# Recognition of an Actinomyces ABC transporter by a nanobody

The target is an ABC transporter from Actinomyces, and the sequence used here may represent only one of its domains.

Target sequence: MEENGTVTHLSVEGLSVELCYARRGNFILDVSDLELPQGVTVLAGPNGAGKTTLLSVLAGRIRFARLHATLAAEPLEPSAVGLMPQSPQLPLDLRAREVLEHIAWLTGGSHTQARGRATNLLEEIGLSQDADKPVSKLSGGMHRRLAFAASNVTPAALLLLDEPTNDLDPLQRREILSLITKASRSRCVIVSTHALHDVLPVAQHVVVLDGGRVVHAGPVDDFLVRFAPDTRDGDEAYLACLDRAQAAA

The site combines loops and helices. Its loop portions include Gly60 to Phe64, Pro78 to Val81 and much of Pro85 to Leu94, with Leu83 on a strand. The helical portion includes Glu98, Val99, His102, Ile103, Leu106 and Thr107.

The binder is a nanobody (VHH) of 126 residues, with the antigen-binding loops CDR1, CDR2 and CDR3. Numbering is sequential along each chain and follows no antibody scheme.

Starting nanobody: EVQLVESGGGLVQAGDSLRLSCTASGRFFVLLNIAWFRQAPGKEREFVSVILPYDGFTDYADSVRGRFSISADSAKNTVYLQMNSLKPEDTAVYYCAVSGKRPVLGDVRESDFDHWGQGTQVTVSS

Backbone model:
């Protein structure tokens, strides 16, 4: 993964996972020595590979998990993690503004501070003119952008997004990817996906998970050169990566 | 401001079922992390169950796992604790608690929660 003489900046600014272990029934997640720099890392893998489990452990959601991890060289704390779950369910009867105000208020500060945070977040996600719409009246794309903002109300240095582009049309996907890109300028962002092609345009690093283990981690360019040198196609590289990992097993 | 109202406590016999309710004021329910704790006479308050409706996770203390079930009705801003196969050792005051902070499942602590109800008494006779 690392090259001599070039790694120190990435290590200081990012997520370092020395150990992440969890047992969920017969499934075992066992990840060690994973370095994820500031910017966007796409986490790829087949269903059941442990993508959601890994994100859930990092967010403090897995009972009896063992986690030894640092963020920007400090021990990882649940308060430093934003999580957008797969298929987030926002309260249908609240206005978009009220969702963000409530989350901001619950995480600290006065009602005035919470209102200000909500206003800024609505502007960032392009929903200022829709702030008074009930969630039930938002389009699917607007709902997804609101869910993204809900995971980012507290300025988290680590942002975990579980399948954030799933079921979106091309315009809606572009809008979410723009938000992800902006967030990644100052934080470590991990995006899980089963459709690698959709996220690669904004990613700097790829992690491939299979059977609860990391089978590849590194810069996107290295991944594409190694696994799809002729086409540089992300989905081709992903399938080739999985084929090699399974043959070596 | 969050106000919590528990209801559904009472006196029952061992083996019976009882359903507790916790209704949160306001319309922000699904965004809360909501837990039940209980305190038996002369004992410390202990964790019973938690639900994170936005995240879709639940957890239970080992002593109630398989007998108790936590659920949420977002439309009513209400969390339910269904308590089946009740035992005398389940006798306690049951408290609903909420937090905007995310507890670590498997290590849910009183200090994770900022707002508490007044409690409801559950008494299980043998």
């Amino acid at each position: 993964m690392e090259e001599n003489g070039t790694v120190t900046h990435l290590s200081v600014e990012g997520l370092s996972v020395e150990l992440c272990y969890a047992r969920r029934g017969n499934f075992i997640l066992d990840v060690s020595d994973l370095e994820l720099p500031q910017g966007v890392t796409v986490l790829a893998g087949p269903n059941g590979a442990g993508k959601t489990t890994l994100l859930s452990v990092l967010a403090g959601r897995i009972r009896f998990a063992r986690l030894h991890a640092t963020l920007a060289a400090e021990p990882l704390e649940p308060s430093a993690v934003g999580l957008m779950p797969q298929s987030p369910q926002l309260p249908l009867d609240l206005r978009a503004r009220e969702v963000l105000e409530h989350i901001a208020w619950l995480t600290g500060g006065s009602h005035t501070q919470a209102r200000g945070r909500a206003t800024n977040l609505l502007e960032e996600i392009g929903l200022s003119q829709d702030a008074d719409k009930p969630v039930s009246k938002l389009s699917g794309g607007m709902h997804r952008r609101l869910a993204f903002a809900a995971s980012n109300v507290t300025p988290a240095a680590l942002l975990l997004l579980d399948e954030p582009t799933n079921d979106l049309d091309p315009l809606q996907r572009r809008e979410i990817l723009s938000l992800i890109t902006k967030a990644s300028r100052s934080r470590c962002v991990i995006v899980s996906t089963h459709a690698l092609h959709d996220v690669l345009p904004v990613a700097q690093h790829v992690v491939v998970l299979d059977g609860g283990r990391v089978v590849h981690a590194g810069p996107v360019d290295d991944f594409l050169v190694r696994f799809a040198p002729d086409t540089r196609d992300g989905d081709e590289a992903y399938l080739a990566c999985l084929d090699r990992a399974q043959a070596a097993a | 401001e969050v106000q919590l109202v528990e209801s559904g406590g009472g006196l029952v016999q061992a083996g019976d079922s009882l359903r507790l309710s916790c209704t949160a004021s306001g319309r922000f329910f699904v965004l809360l992390n909501i837990a039940w704790f209980r305190q038996a006479p002369g004992k410390e308050r202990e964790f019973v169950s938690v639900i994170l409706p936005y995240d879709g996770f639940t957890d239970y203390a080992d002593s109630v796992r398989g007998r108790f079930s936590i659920s949420a009705d977002s439309a009513k801003n209400t969390v339910y604790l269904q308590m089946n196969s009740l035992k005398p050792e389940d006798t306690a005051v049951y408290y609903c608690a909420v937090s905007g902070k995310r507890p670590v499942l498997g290590d849910v602590r009183e200090s994770d929660f900022d707002h508490w109800g007044q409690g409801t008494q559950v008494t299980v006779s043998s």

Every structure and outcome below is computed, and none has been confirmed by experiment. Each step mutates the running best and is compared with it. At first this is the starting nanobody, which has no reliable modelled pose on the target.

## Step 1: p.Asp59Asn

With p.Asp59Asn in CDR2, predicted affinity is about the same. The mutation removes a negative charge while preserving size, but neither version docks convincingly, so there are no contacts to interpret. The starting nanobody remains the running best.

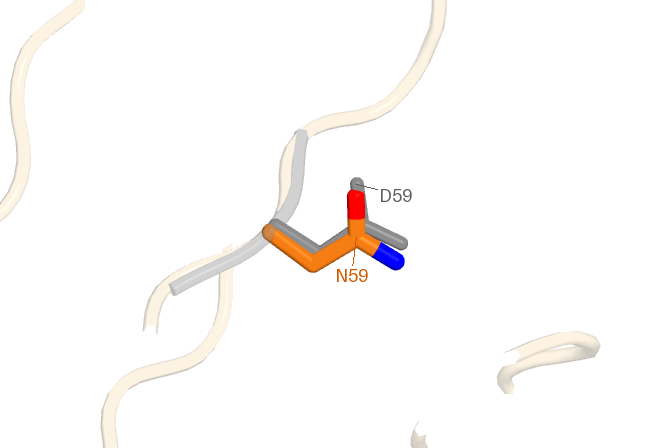
The old binder is laid onto the new pose at p.Asp59Asn, with the old side chain gray and the new one orange; target residues, blue in close-ups, are too distant to be drawn. Each close-up shows one of several predicted models, with close polar atoms joined by dashes; only those that persist from model to model count as bonds in the text.

## Step 2: p.Pro103Trp

The CDR3 mutation p.Pro103Trp comes out ahead in the prediction. A defined pose now appears, with the new tryptophan resting against target Pro78 and Ser79. Its broad indole ring may provide an anchor, and removing proline also frees the loop's backbone. The mutation is carried forward.

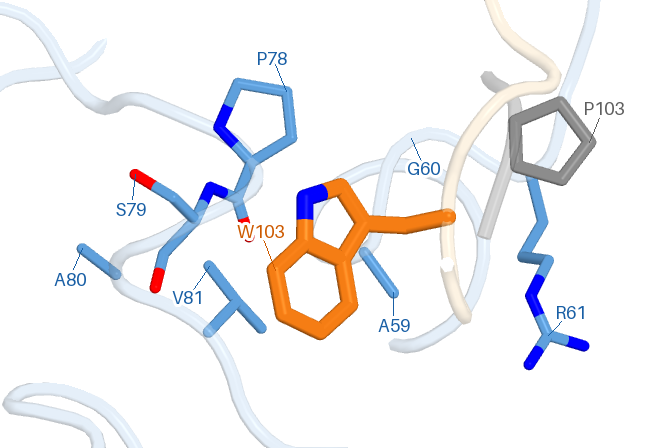
The site of p.Pro103Trp, with the old binder laid onto the new pose, near target Gly60, Arg61, Pro78 and Ser79.

## Step 3: p.Leu52Ala/p.Phe57Leu

Predicted affinity is lower for the CDR2 pair p.Leu52Ala/p.Phe57Leu. Binder Leu52 grazes target Arg61, whereas alanine makes no lasting contact. Leucine at binder position 57 still lies against Arg61, as phenylalanine does, but binder Asp55 loses its packing on target Pro85. Smaller side chains may support this loop less well, although their separate effects are unknown. Neither is kept.

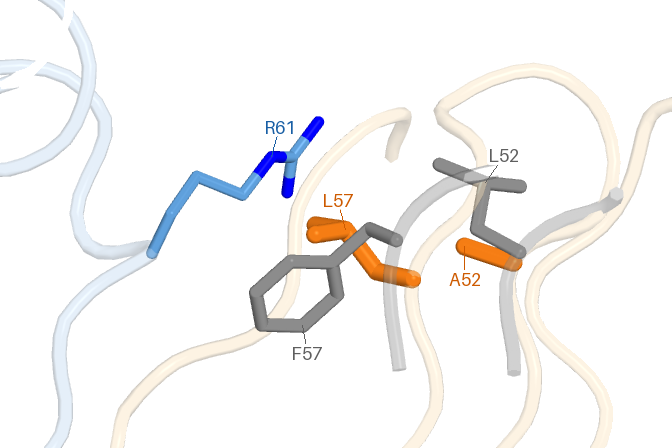
The mutations p.Leu52Ala/p.Phe57Leu beside target Arg61.

## Step 4: p.Tyr54Gln

The CDR2 mutation p.Tyr54Gln falls far behind in the prediction. Binder Tyr54 nestles against target Pro85, Pro88, Gln89 and Leu90, and forms a main-chain hydrogen bond with Gln89. With glutamine, the nanobody no longer finds a dependable pose. Aromatic rings stack well against prolines, and a flexible amide probably cannot replace that surface. Tyrosine stays.

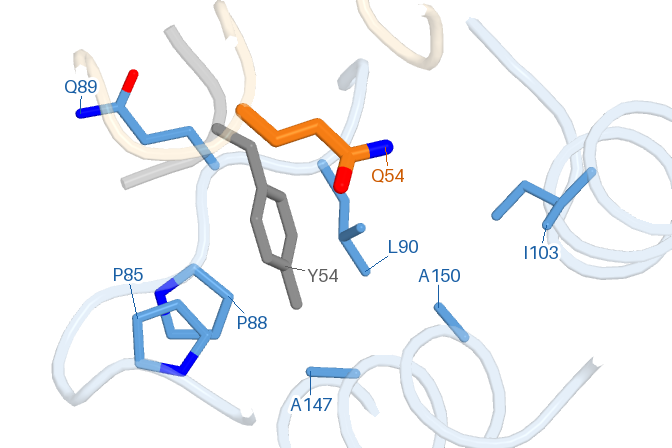
The site of p.Tyr54Gln among target Pro85, Pro88, Gln89 and Leu90.

## Step 5: p.Arg102Phe/p.Val104Phe

Predicted affinity is much higher with p.Arg102Phe/p.Val104Phe in CDR3. Binder Arg102 uses its backbone to hydrogen-bond to target Arg61, while Phe102 instead packs against the target's helical Ile103 and Leu106. At binder position 104, a faint contact with target Gly60 extends to Arg61. Binder Leu32 loses its contact with target Leu106, and binder Trp103 leaves target Pro78.

Replacing a charge with a nonpolar ring plausibly suits the hydrophobic helix face, but neither mutation can be credited alone. Both enter the running best.

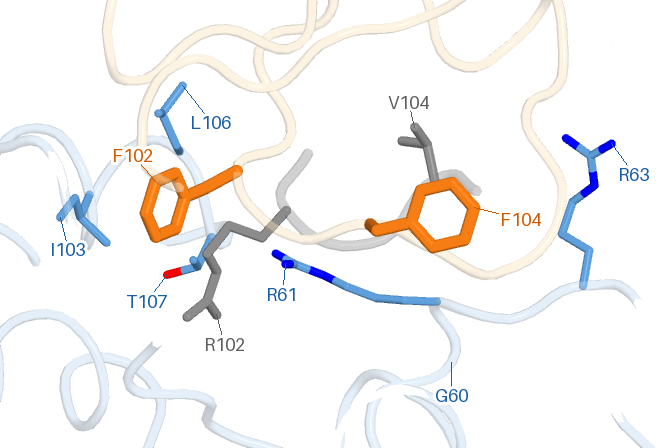
The mutations p.Arg102Phe/p.Val104Phe, with the old binder laid onto the new pose, near target Gly60, Arg61, Ile103 and Leu106.

## Step 6: p.Phe28Gly/p.Lys101Trp

Combining p.Phe28Gly in CDR1 with p.Lys101Trp in CDR3 gives higher predicted affinity. Binder Phe28 lies against target Leu94 and His102; glycine gives up this packing and hydrogen-bonds through its backbone to target Asp93. Binder Lys101 only brushes target Leu106, whereas tryptophan settles against target Thr107. Glycine may let CDR1 approach more closely, and the indole may cover the helix better, but their shares are unresolved. Both are retained.

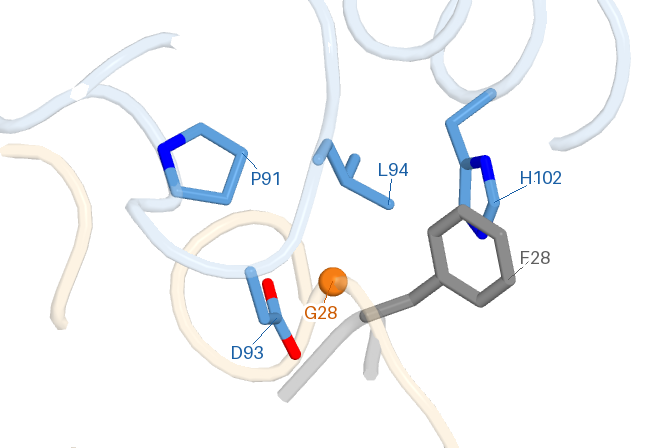
The p.Phe28Gly mutation near target Pro91, Asp93, Leu94 and His102.

## Step 7: p.Tyr54Asn/p.Gly106Ser

The pair p.Tyr54Asn/p.Gly106Ser, in CDR2 and CDR3, comes out far behind in the prediction. No reliable pose remains. In the running best, binder Tyr54 occupies the target's proline-rich loop, and binder Gly106 makes a main-chain hydrogen bond with target Gly60. Given step 4, losing the aromatic ring could be explanation enough, though serine might also disturb the close backbone approach. The pair is discarded.

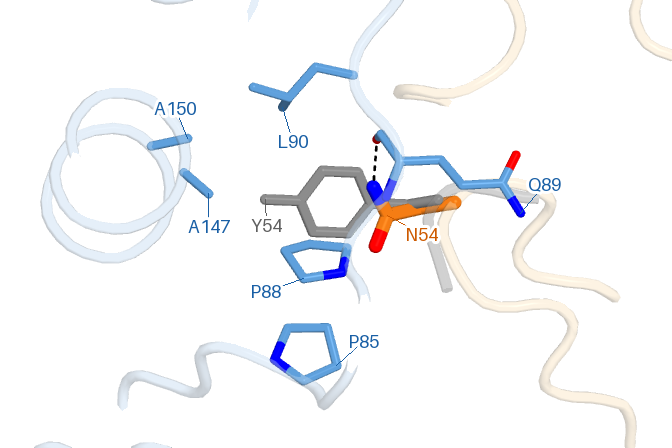
The p.Tyr54Asn mutation beside target Pro85, Pro88, Gln89 and Leu90.

## Step 8: p.Phe102Val

For p.Phe102Val in CDR3, the prediction is essentially level. In the current pose binder Phe102 no longer holds a persistent target contact, and valine makes none either. The ring therefore seems dispensable by this stage, despite its packing in step 5. The running best keeps phenylalanine.

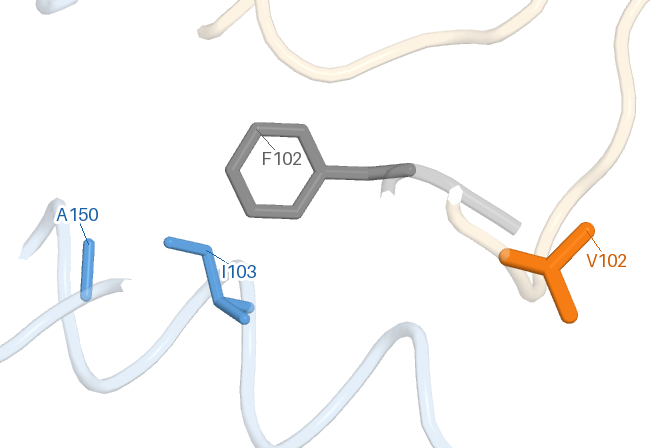
The site of p.Phe102Val, with target Ile103 and Ala150.

## Step 9: p.Asp59Asn

Tried on the current running best, p.Asp59Asn comes out ahead in the prediction. Binder Asp59 forms a salt bridge with target Arg63, which asparagine only grazes. Asp62 of the binder framework takes over the bridge, while binder Tyr60 loses its backbone hydrogen bond to the same arginine.

The new pairing may have better geometry, although the contacts do not establish this. The same mutation made no difference in step 1, presumably because there was no settled interface to refine. It is now carried forward.

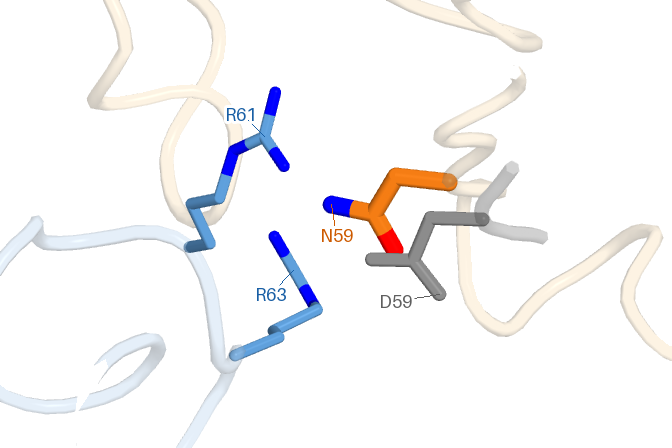
The p.Asp59Asn mutation near target Arg61 and Arg63.

## Step 10: p.Phe104Glu

Predicted affinity hardly moves with p.Phe104Glu in CDR3. Binder Phe104 now rests on target Gly60 and Pro78; glutamate keeps these contacts and also reaches Ser79. Tolerance of such different chemistry suggests a partly exposed position where a charge can stay hydrated. The mutation is not adopted.

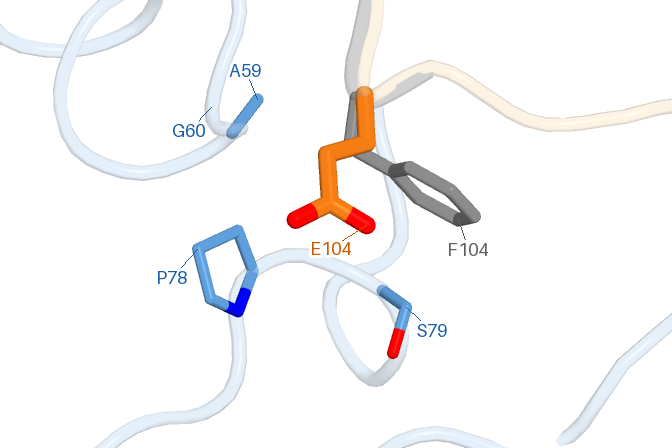
The site of p.Phe104Glu beside target Gly60, Pro78 and Ser79.

## Step 11: p.Asp55Glu/p.Leu105Ile

With p.Asp55Glu/p.Leu105Ile, in CDR2 and CDR3, predicted affinity is much lower. Glutamate preserves binder Asp55's salt bridge to target Arg61 and its packing on Pro85. Isoleucine, however, leans on Arg61 and lacks binder Leu105's main-chain hydrogen bond to target Gly60. Binder Trp103 loses its backbone bond to Arg61 and its packing on target Leu83, and binder Asp62 leaves target Phe64.

Isoleucine branches next to the backbone and may distort CDR3, though the longer glutamate could also contribute. Both conservative-looking mutations are dropped.

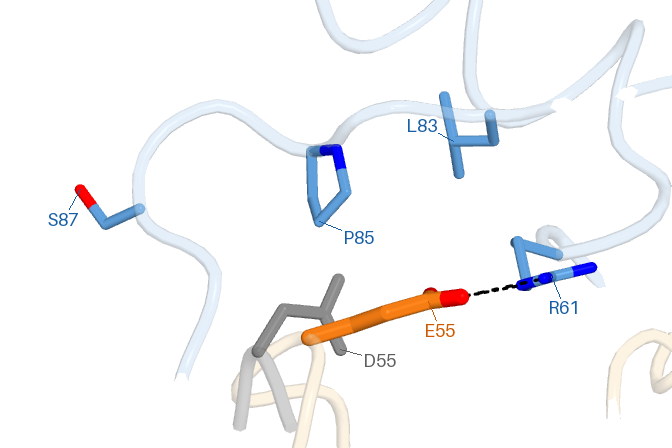
The p.Asp55Glu mutation with target Arg61, Leu83, Pro85 and Ser87.

## Step 12: p.Phe57His

The CDR2 mutation p.Phe57His finishes about even in the prediction. Histidine packs against target Arg61 as phenylalanine does, and both it and binder Asn59 gain hydrogen bonds to that residue's backbone. These bonds may merely repay the cost of displacing water from polar groups. Phenylalanine remains in the running best.

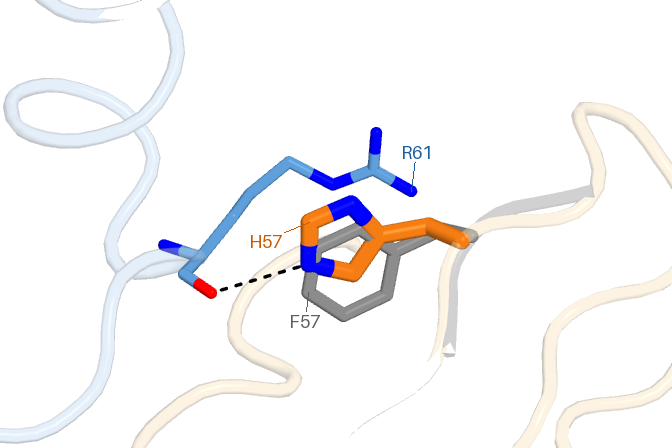
The site of p.Phe57His against target Arg61.

## Step 13: p.Tyr54Thr/p.Leu105Thr

The prediction puts p.Tyr54Thr/p.Leu105Thr, in CDR2 and CDR3, far behind. Of binder Tyr54's partners, threonine retains only target Gln89, without the hydrogen bond. Binder Thr105 skims target Ala59 and Gly60 and lacks leucine's main-chain bond.

The pose shifts, bringing binder Leu31 onto target Val99 and binder Phe102 onto target Ile103. Meanwhile, binder Arg27 stops packing on target Asp93, binder Gly28 loses its bond to it, and binder Asp62 leaves target Phe64. Either the missing ring or the branched residue at 105 could be responsible. Neither mutation is kept.

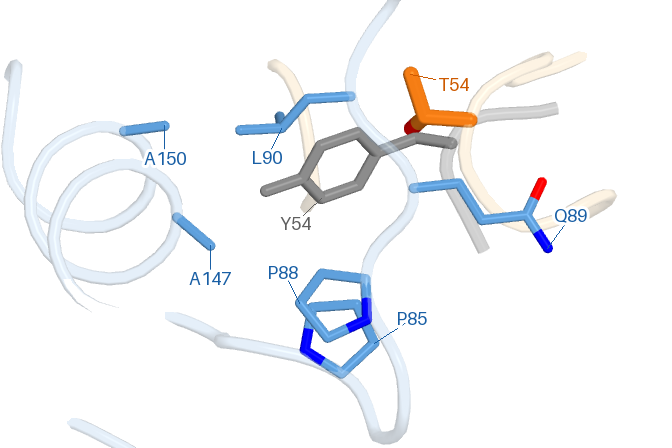
The p.Tyr54Thr mutation near target Pro85, Pro88, Gln89 and Leu90.

## Step 14: p.Phe104Tyr

With p.Phe104Tyr in CDR3, predicted affinity is practically unchanged. Tyrosine keeps phenylalanine's packing on target Gly60 and Pro78 and adds Ser79, as glutamate does in step 10. This again suggests a permissive position, and the running best stands.

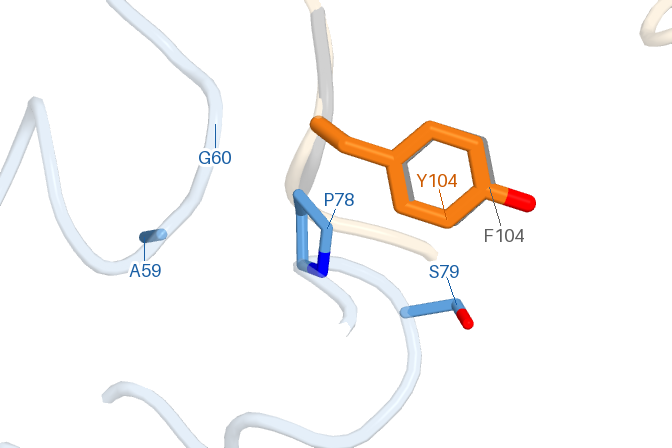
The site of p.Phe104Tyr beside target Gly60, Pro78 and Ser79.

## The final design

The best design overall comes from step 9 and carries p.Phe28Gly/p.Asp59Asn/p.Lys101Trp/p.Arg102Phe/p.Pro103Trp/p.Val104Phe. It is far ahead of the starting nanobody in the prediction, and its interface is modelled with confidence.

Final nanobody: EVQLVESGGGLVQAGDSLRLSCTASGRGFVLLNIAWFRQAPGKEREFVSVILPYDGFTNYADSVRGRFSISADSAKNTVYLQMNSLKPEDTAVYYCAVSGWFWFLGDVRESDFDHWGQGTQVTVSS

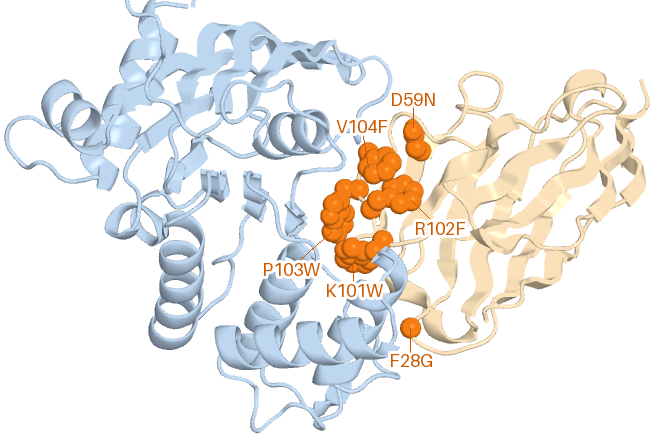
The whole final complex, with the target pale blue, the binder pale orange and side chains that differ from the start as orange spheres.

## What this target wants from a binder

The predictions favor an aromatic ring at binder position 54, set against the target's loop from Pro85 to Leu90. In CDR3 they favor Trp103, which finally packs on target Leu83 and Pro85, and a backbone at Leu105 and Gly106 able to hydrogen-bond with target Gly60.

In the favored model, binder Leu31, Leu32 and Trp101 cover the helix face around target Ile103, Leu106 and Thr107. Binder Gly28 bonds to target Asp93, and binder Arg27 pairs with target Glu98. Binder Asp55 and Asp62 meet target Arg61 and Arg63, respectively, with neutral asparagine preferred at binder position 59.

There is latitude at binder position 57 for histidine, at 102 for valine, and at 104 for glutamate or tyrosine. The predictions argue most clearly against replacing binder Tyr54 with a smaller polar residue. More tentatively, since these changes were only tested in pairs, they disfavor isoleucine or threonine at binder position 105 and shrinking binder positions 52 and 57 together.